# Reading a minibinder's interface with a dioxygenase beta subunit

The binder covered a target surface built from exposed strand and loop backbone, small hydrophobic patches and an arginine-rich helix. The target was benzoate/toluate 1,2-dioxygenase beta subunit/2,4,5-trichlorophenoxyacetic acid oxygenase 2, from Alphaproteobacteria, and the binder was a three-helix protein of 66 residues. All structures and effects on binding were computed, not measured.

Target sequence: MAASAIRQTDAHAVAAATIFCEARLLDTGEWADWVAMYSEDAVYWVPGWLDEYTTTNDPDTQVSLLYHDARRGLEERIARIESRKSITALPLPRTVHQISNLEASETGPEQITCHSVFSVHVYDPRVAKEHLRHGRYQHTLRRDGDTWKIARKVITLVNDRVPTVLDFYSI

Starting binder: QNYKRFIENFEYQLQQAIEDDSQVLIDEAIDSHKYDLAERAKKIKSEQLVKDAFQAIDELTDKYNN

This is the structural model for those sequences.
């Protein structure tokens, strides 16, 4: 069976390069470069949990943990955090993103969908404690000229509770 | 229950920050959850849902930040 050649399509290579770059930029705090990976109309969504053991499925009528329907929302979030760092003079948590089990496919003209699993190891130097945030990603990538942009990222946490603030750099 | 898990996560973070005796982490949890809810309020159609969720944040803040 020639399964390895089939599974190493251009879609998989593009998805892996994009998602691993995103993880590195988050872990190194390069947020301007990170947010530039997103399309202007990108959706960034961290569903909450419902009583029926399902995550929220409608950000308009239910409270998600995080939701933005444009890159501008992520840019504003970055600006807020950078402003608060200046005021508080306190370090943010340090992170290492580990991402695996990538399954990517072309799902439309110039569109790739990728499913993956993630583990973010979070160390908070303010209290010298660490914890793990983990779950599943769904990325939608859309071609933009010679590059690919993230048009949608859905982050489904396994953790229904996390001990410190949940924000883009640690999920 | 459309906001229950959001509020439960907030309460958990308050409890953890109190166990760590860290007012900085308490303030961060409060500020972050208020910001996130305010951003969500721009899109959430139910004004009552948003009002109830903010009230829940305030009640937990009073319970744990005293």
């Amino acid at each position: 069976m020639a399964a390895s050649a089939i599974r190493q399509t251009d879609a998989h290579a593009v998805a892996a390069a994009t998602i691993f770059c995103e993880a590195r930029l988050l872990d190194t705090g390069e947020w301007a470069d990170w947010v530039a990976m997103y399309s202007e109309d990108a959706v960034y969504w961290v569903p909450g949990w419902l009583d029926e053991y399902t995550t929220t499925n409608d950000p308009d009528t239910q409270v998600s943990l995080l939701y933005h329907d444009a890159r501008r929302g992520l840019e504003e979030r970055i600006a807020r955090i950078e402003s608060r760092k200046s005021i508080t003079a306190l370090p943010l948590p340090r992170t290492v993103h580990q991402i695996s089990n990538l399954e990517a496919s072309e799902t439309g003209p110039e569109q790739i969908t990728c499913h993956s699993v993630f583990s973010v190891h979070v160390y908070d130097p303010r209290v010298a404690k660490e914890h793990l945030r983990h779950g599943r990603y769904q990325h939608t990538l859309r071609r933009d000229g010679d590059t690919w942009k993230i048009a949608r990222k859905v982050i489904t946490l396994v953790n229904d509770r996390v001990p410190t603030v949940l924000d883009f750099y640690s999920i | 229950q459309n906001y229950k898990r959001f509020i439960e996560n907030f309460e958990y973070q308050l409890q953890q920050a109190i166990e760590d005796d860290s007012q900085v982490l308490i303030d961060e949890a409060i500020d972050s959850h208020k910001y996130d809810l305010a951003e969500r309020a721009k899109k959430i159609k139910s004004e009552q849902l948003v009002k109830d969720a903010f009230q829940a944040i305030d009640e937990l803040t009073d319970k744990y930040n005293n």

Each step mutated the working design, meaning the best binder up to that point.

## 1. Position 5

Changing arginine 5 to asparagine was predicted to be beneficial. In the binder's first helix, the arginine had rested on target Trp49 and formed a salt bridge with Asp160, but it also lay near the target's positive Arg161. Asparagine packed against target Gly48 and Trp49 and hydrogen-bonded to the backbones of Trp49 and Asp160. Binder Asn9 also gained a bond to the Asp160 backbone, and binder Leu25 met target Arg126.

A short, neutral amide probably suited this site by engaging backbone without repelling the nearby charge. The mutation was carried forward.

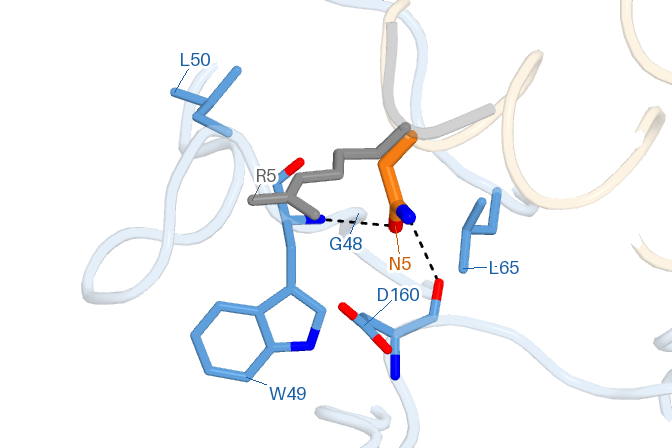
Arginine 5 (old side chain, gray) to asparagine (new, orange), with target residues including Gly48, Trp49 and Asp160 in blue. Throughout, dashed lines are the polar contacts of just the one model drawn; the text counts only contacts that most of the models share.

## 2. Positions 5 and 20

Asparagine 5 to tyrosine, together with aspartate 20 to tryptophan, was predicted to be neutral. Tyrosine lay across target Trp49, Leu50, Asp51, Asp160 and Arg161, but the backbone bonds gained in step 1 disappeared. Tryptophan kept target Val127 and Lys129 as neighbors and added Pro163, giving up the Lys129 salt bridge. Added packing may have balanced the lost polar contacts. Neither mutation was kept.

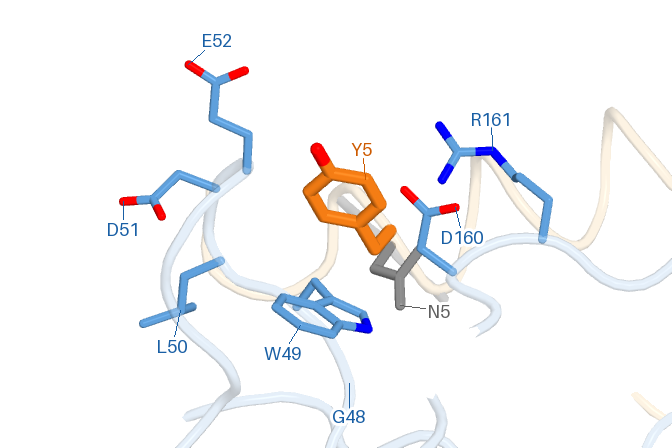
Asparagine 5 to tyrosine, beside target Trp49, Leu50, Asp51, Asp160 and Arg161.

## 3. Positions 43 and 65

Pairing lysine 43 to isoleucine with asparagine 65 to leucine was expected to help. At the end of the binder's second helix, position 43 traded a salt bridge with target Asp69 for packing against Asp60 and Tyr67. Binder Arg40 gained a bond to the Tyr67 backbone, while binder Leu25 left target Arg126. Position 65, in the third helix, had no lasting target contact in either form.

The contacts made isoleucine the likelier contributor, but neither mutation was tested alone. Both entered the working design.

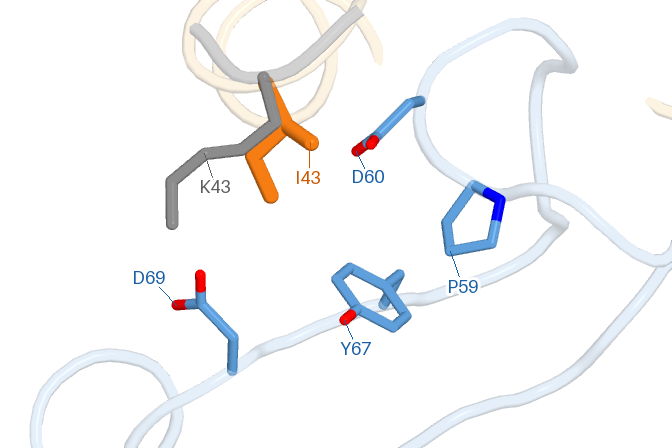
Lysine 43 to isoleucine, with target Pro59, Asp60, Tyr67 and Asp69.

## 4. Position 24

Valine 24 to glutamate was expected to make little difference. In the working design this second-helix valine only grazed target Arg126, whereas glutamate rested against target Leu90. Binder Asn2 also gained a bond to the backbone of target Thr61. The extra contacts brought no clear advantage, and valine stayed.

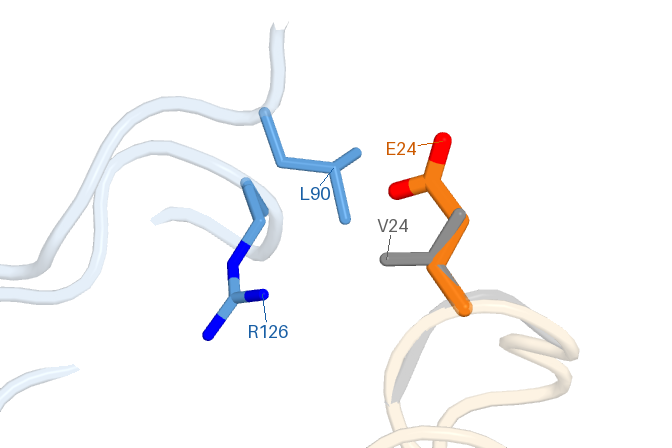
Valine 24 to glutamate, near target Leu90 and Arg126.

## 5. Position 40

The mutation of arginine 40 to glutamine was predicted to be beneficial. From the second helix, arginine had packed against target Tyr67 and bonded to its backbone, while sitting close to the target's Arg77. Glutamine kept the Tyr67 packing, leaned on target Ser64 and bonded to that residue's backbone instead. Binder Tyr35, Leu37 and Glu39 gained packing against target Arg77, Val63 and His68, respectively.

As in step 1, an amide replaced an arginine that faced another arginine. Relieving that repulsion may have let the helix settle more snugly. Glutamine was carried forward.

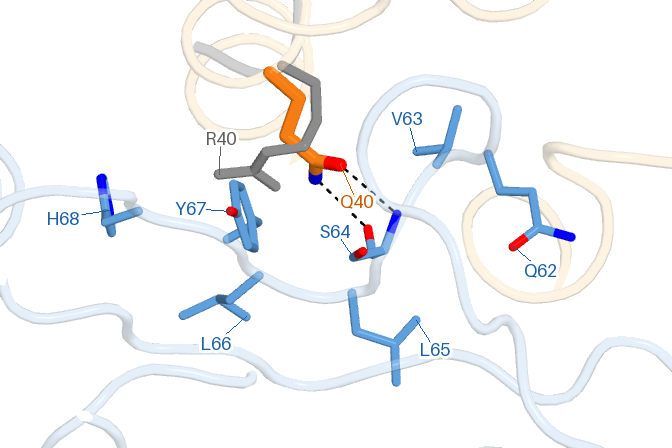
Arginine 40 to glutamine, alongside target Val63, Ser64, Tyr67 and His68.

## 6. Positions 8 and 35

A neutral result was predicted for glutamate 8 to aspartate combined with tyrosine 35 to tryptophan. Shortening the first-helix glutamate removed a faint contact with target Arg161. In the second helix, tryptophan retained tyrosine's packing against target Arg77 and Arg80 and extended to His68 and Glu76. Covering more surface did not improve this pair, which was set aside.

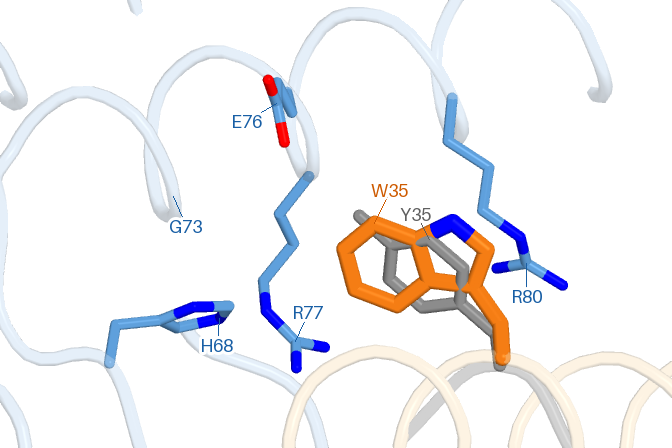
Tyrosine 35 to tryptophan, with target His68, Glu76, Arg77 and Arg80.

## 7. Positions 22 and 43

Serine 22 to leucine, made with isoleucine 43 to lysine, was expected to hurt severely. The variant could not be placed reliably on the target, so its contacts were unknown. Previously, the serine in the loop between the first two helices had just brushed target Val127, and the isoleucine had packed against target Asp60 and Tyr67.

Earlier designs had docked with lysine at 43, which cast suspicion on the loop mutation without isolating it. Both were discarded.

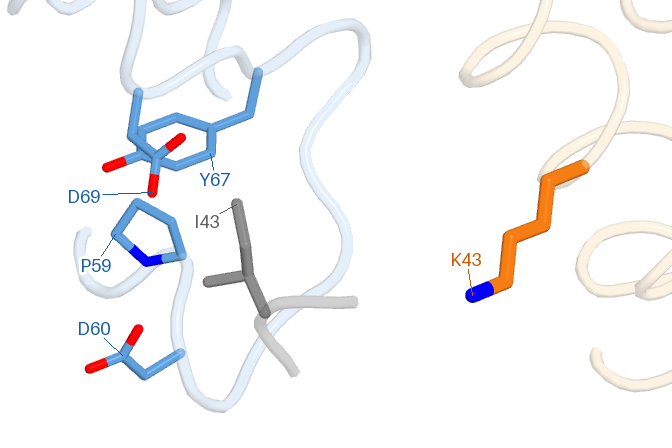
Isoleucine 43 to lysine, overlaid on the earlier design's pose near target Asp60, Tyr67 and Asp69.

## 8. Position 32

Mutating serine 32 to glutamate was predicted to be neutral. This second-helix position stayed against target Val165 and gained salt bridges with Arg80 and Arg84. However, the new charge approached target Asp167, and binder Asp31 lost a backbone hydrogen bond with target Arg80. The gains and costs plausibly cancelled, and serine remained.

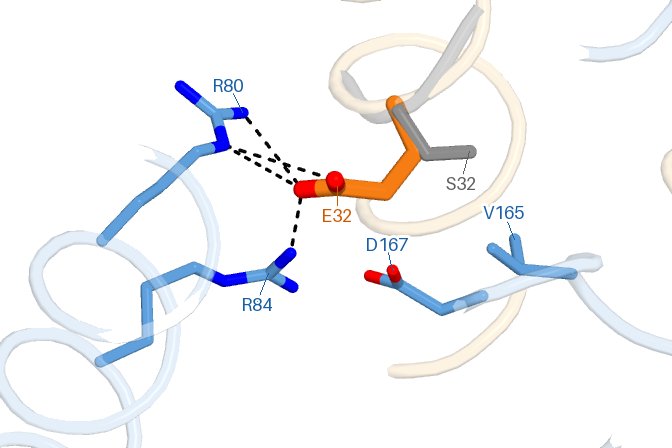
Serine 32 to glutamate, among target Arg80, Arg84, Val165 and Asp167.

## 9. Position 22

Serine 22 to tryptophan was predicted to be strongly deleterious. Again no dependable bound arrangement emerged, this time from a single mutation. The serine's slight contact with target Val127 could not explain so large an effect. A bulky hydrophobic residue may have disturbed the turn that positions the two helices, which would also fit step 7. Serine was retained.

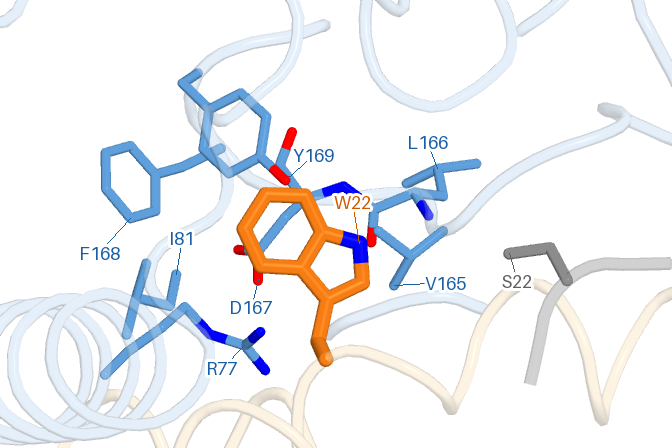
Serine 22 to tryptophan, overlaid on the earlier design's pose, with target Arg77, Ile81 and Val165 through Tyr169.

## 10. Position 28

Glutamate 28 to leucine was expected neither to help nor to hurt. The second-helix glutamate had formed a salt bridge with target Arg126 and packed against Val165, whereas leucine only skimmed these and target Arg84. Binder Asp31 gained a salt bridge with target Arg80, perhaps compensating. The working design was unchanged.

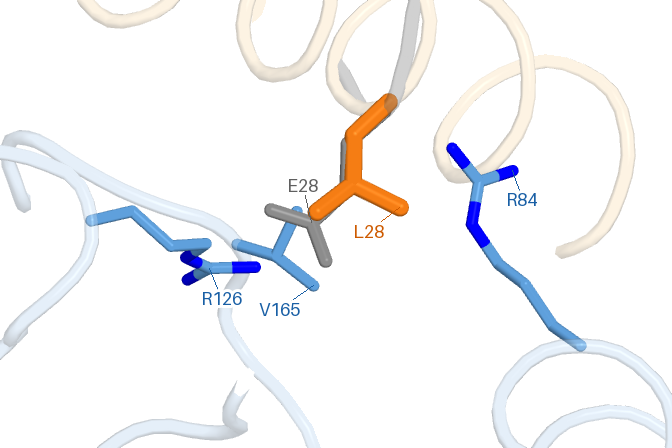
Glutamate 28 to leucine, near target Arg84, Arg126 and Val165.

## 11. Position 16

The prediction for glutamine 16 to glutamate was neutral. Both side chains reached from the first helix to lie against target Pro163, suggesting that their shared shape mattered more than charge. Glutamine stayed.

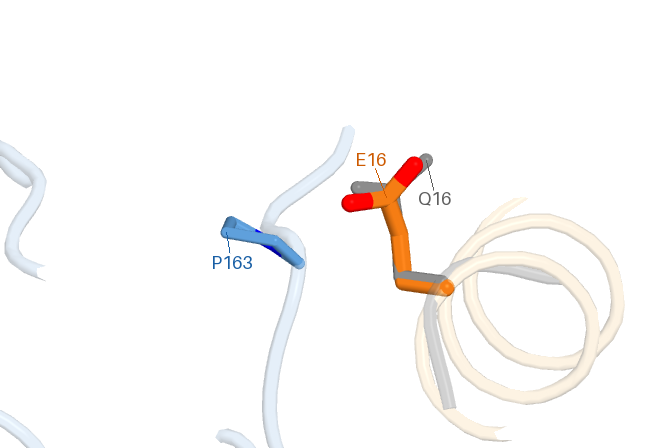
Glutamine 16 to glutamate, beside target Pro163.

## 12. Position 36

Aspartate 36 to glutamine was expected to leave binding about the same. A salt bridge from the second helix to target Arg77 became a hydrogen bond, and the longer side chain reached target Leu66. That packing may have offset the lost charge pairing. The mutation was not adopted.

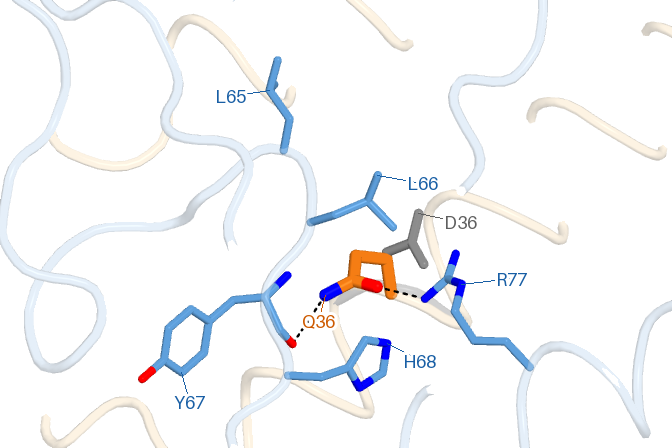
Aspartate 36 to glutamine, with target Leu66 and Arg77.

## 13. Position 39

Changing glutamate 39 to histidine was predicted to be neutral. Histidine preserved the second helix's packing against target His68, added a hydrogen bond to it and removed a negative charge near target Glu76. These changes looked favorable, so the contacts did not explain the result. Glutamate remained.

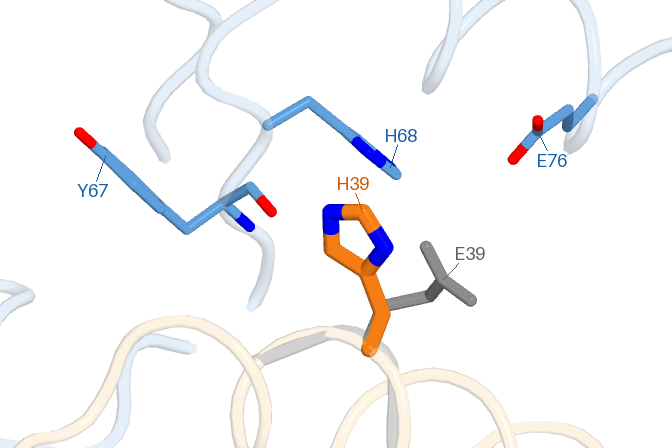
Glutamate 39 to histidine, near target Tyr67, His68 and Glu76.

## 14. Position 8

Little effect was expected from glutamate 8 to glutamine. Either residue made only glancing contact with target Arg161, so the charge probably contributed little at this edge of the interface. The mutation was left out.

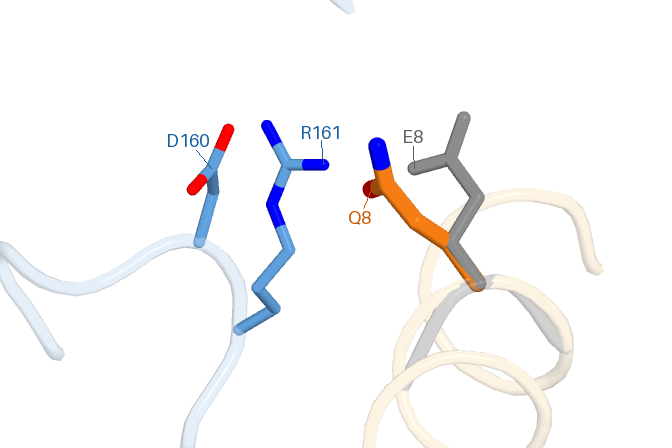
Glutamate 8 to glutamine, with target Asp160 and Arg161.

## 15. Position 51

Lysine 51 to alanine was predicted to be neutral. Neither side chain consistently reached the target from the third helix, which fitted the lack of effect. Lysine was kept.

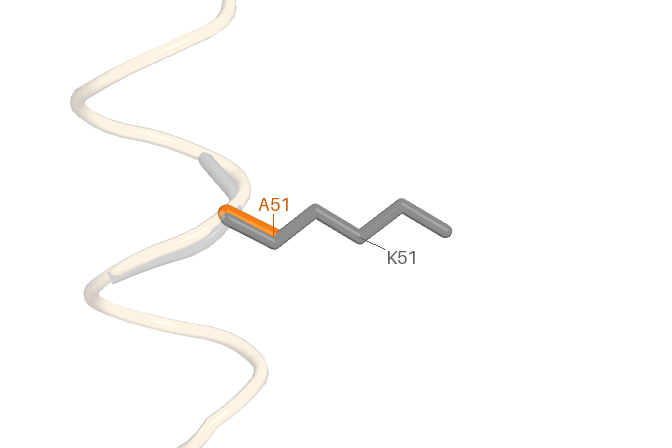
Lysine 51 to alanine, with no target residue close enough to draw.

## 16. Positions 8 and 28

Together, glutamate 8 to glutamine and glutamate 28 to leucine were predicted to be neutral, as each had been alone. Glutamine still grazed target Arg161. Leucine rested on target Arg84, replacing the Arg126 salt bridge and Val165 packing. Both charges appeared dispensable, but the pair was not carried forward.

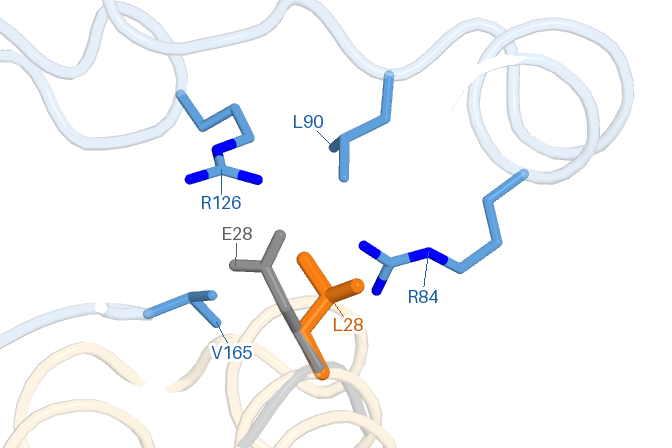
Glutamate 28 to leucine, among target Arg84, Leu90, Arg126 and Val165.

## 17. Positions 5 and 36

Combining asparagine 5 to tyrosine with aspartate 36 to glutamine was expected to hurt. Tyrosine packed against target Trp49 and Asp160 without bonding to their backbones. Binder Asn9 lost its Asp160 bond too, and binder Leu49 parted from target Gln62. Glutamine exchanged the salt bridge with target Arg77 for a hydrogen bond, touched Leu66 and bonded to the Leu166 backbone.

Since glutamine alone had been neutral, tyrosine was the likelier cause. Neither was kept.

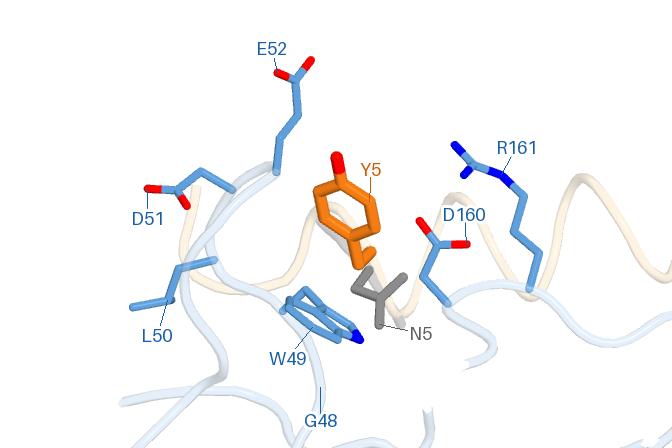
Asparagine 5 to tyrosine, near target Gly48, Trp49, Asp160 and Arg161.

## 18. Position 32

Serine 32 to isoleucine was expected to have no clear effect. Both residues packed against target Val165, but with isoleucine, binder Gln13 and Asp31 lost backbone hydrogen bonds with target Val165 and Arg80, respectively. Any gain from the larger hydrophobic group may have been spent disturbing those bonds. Serine stayed.

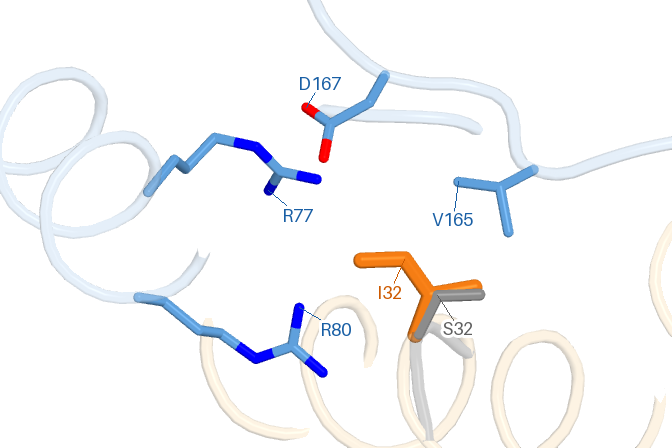
Serine 32 to isoleucine, with target Arg77, Arg80, Val165 and Asp167.

## 19. Position 5

On its own, asparagine 5 to tyrosine was predicted to be deleterious. The ring lay against target Trp49 and Asp160, but the asparagine's bonds to their backbones vanished, along with binder Asn9's bond to Asp160. Packing apparently could not replace this network, and asparagine was retained.

The neutral result in step 2 might therefore have reflected compensation by tryptophan at 20, or the tyrosine's broader contacts in that earlier design.

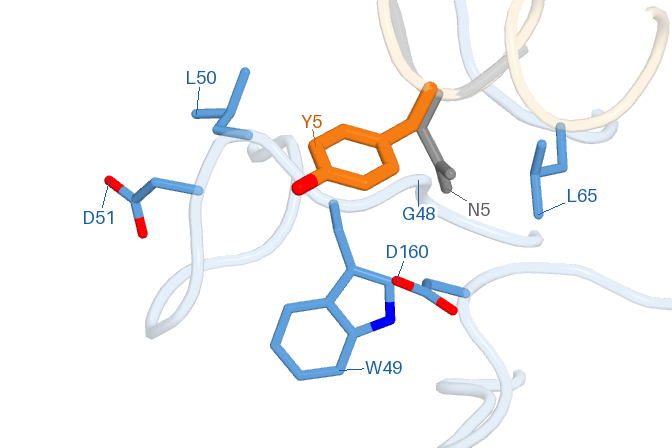
Asparagine 5 to tyrosine, beside target Gly48, Trp49, Leu65 and Asp160.

## The resulting design

The best design came from step 5 and carried arginine 5 to asparagine, arginine 40 to glutamine, lysine 43 to isoleucine and asparagine 65 to leucine. It was predicted to bind far better than the start, with a confidently modelled interface.

Final binder: QNYKNFIENFEYQLQQAIEDDSQVLIDEAIDSHKYDLAEQAKIIKSEQLVKDAFQAIDELTDKYLN

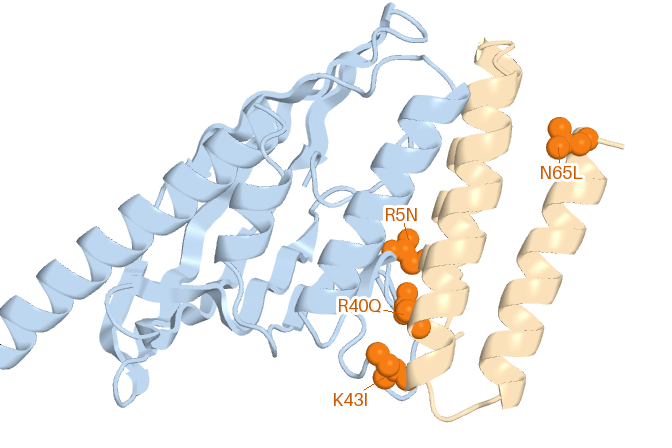
The final complex, with the target pale blue, the binder pale orange and side chains that differ from the start as orange spheres.

## What this target wanted from a binder

The predictions favored neutral amides that hydrogen-bonded to target backbone. Binder Asn5 and Gln40 each outperformed an arginine that had faced a target arginine, while binder Asn9 and Gln13 bonded along the target's Asp160 to Val165 loop. Isoleucine at 43, against target Asp60 and Tyr67, was also favored, though only introduced alongside leucine at 65.

In the model, binder Tyr3, Phe6, Leu37, Ile44 and Leu49 surrounded target Val63, and binder Tyr12 covered target Pro163, but these positions were never varied. Binder Asp31, Tyr35 and Asp36 met the target's arginine-rich helix with acidic and aromatic side chains, and further salt bridges or a larger ring there brought no predicted gain. Binder positions 8, 16, 24, 28, 32, 36, 39 and 51 tolerated the single mutations tried.

The predictions argued against arginine at 5 or 40, against trading the backbone bonds at 5 for a tyrosine ring, and most strongly against bulky hydrophobic residues at 22, where they favored keeping the small loop serine.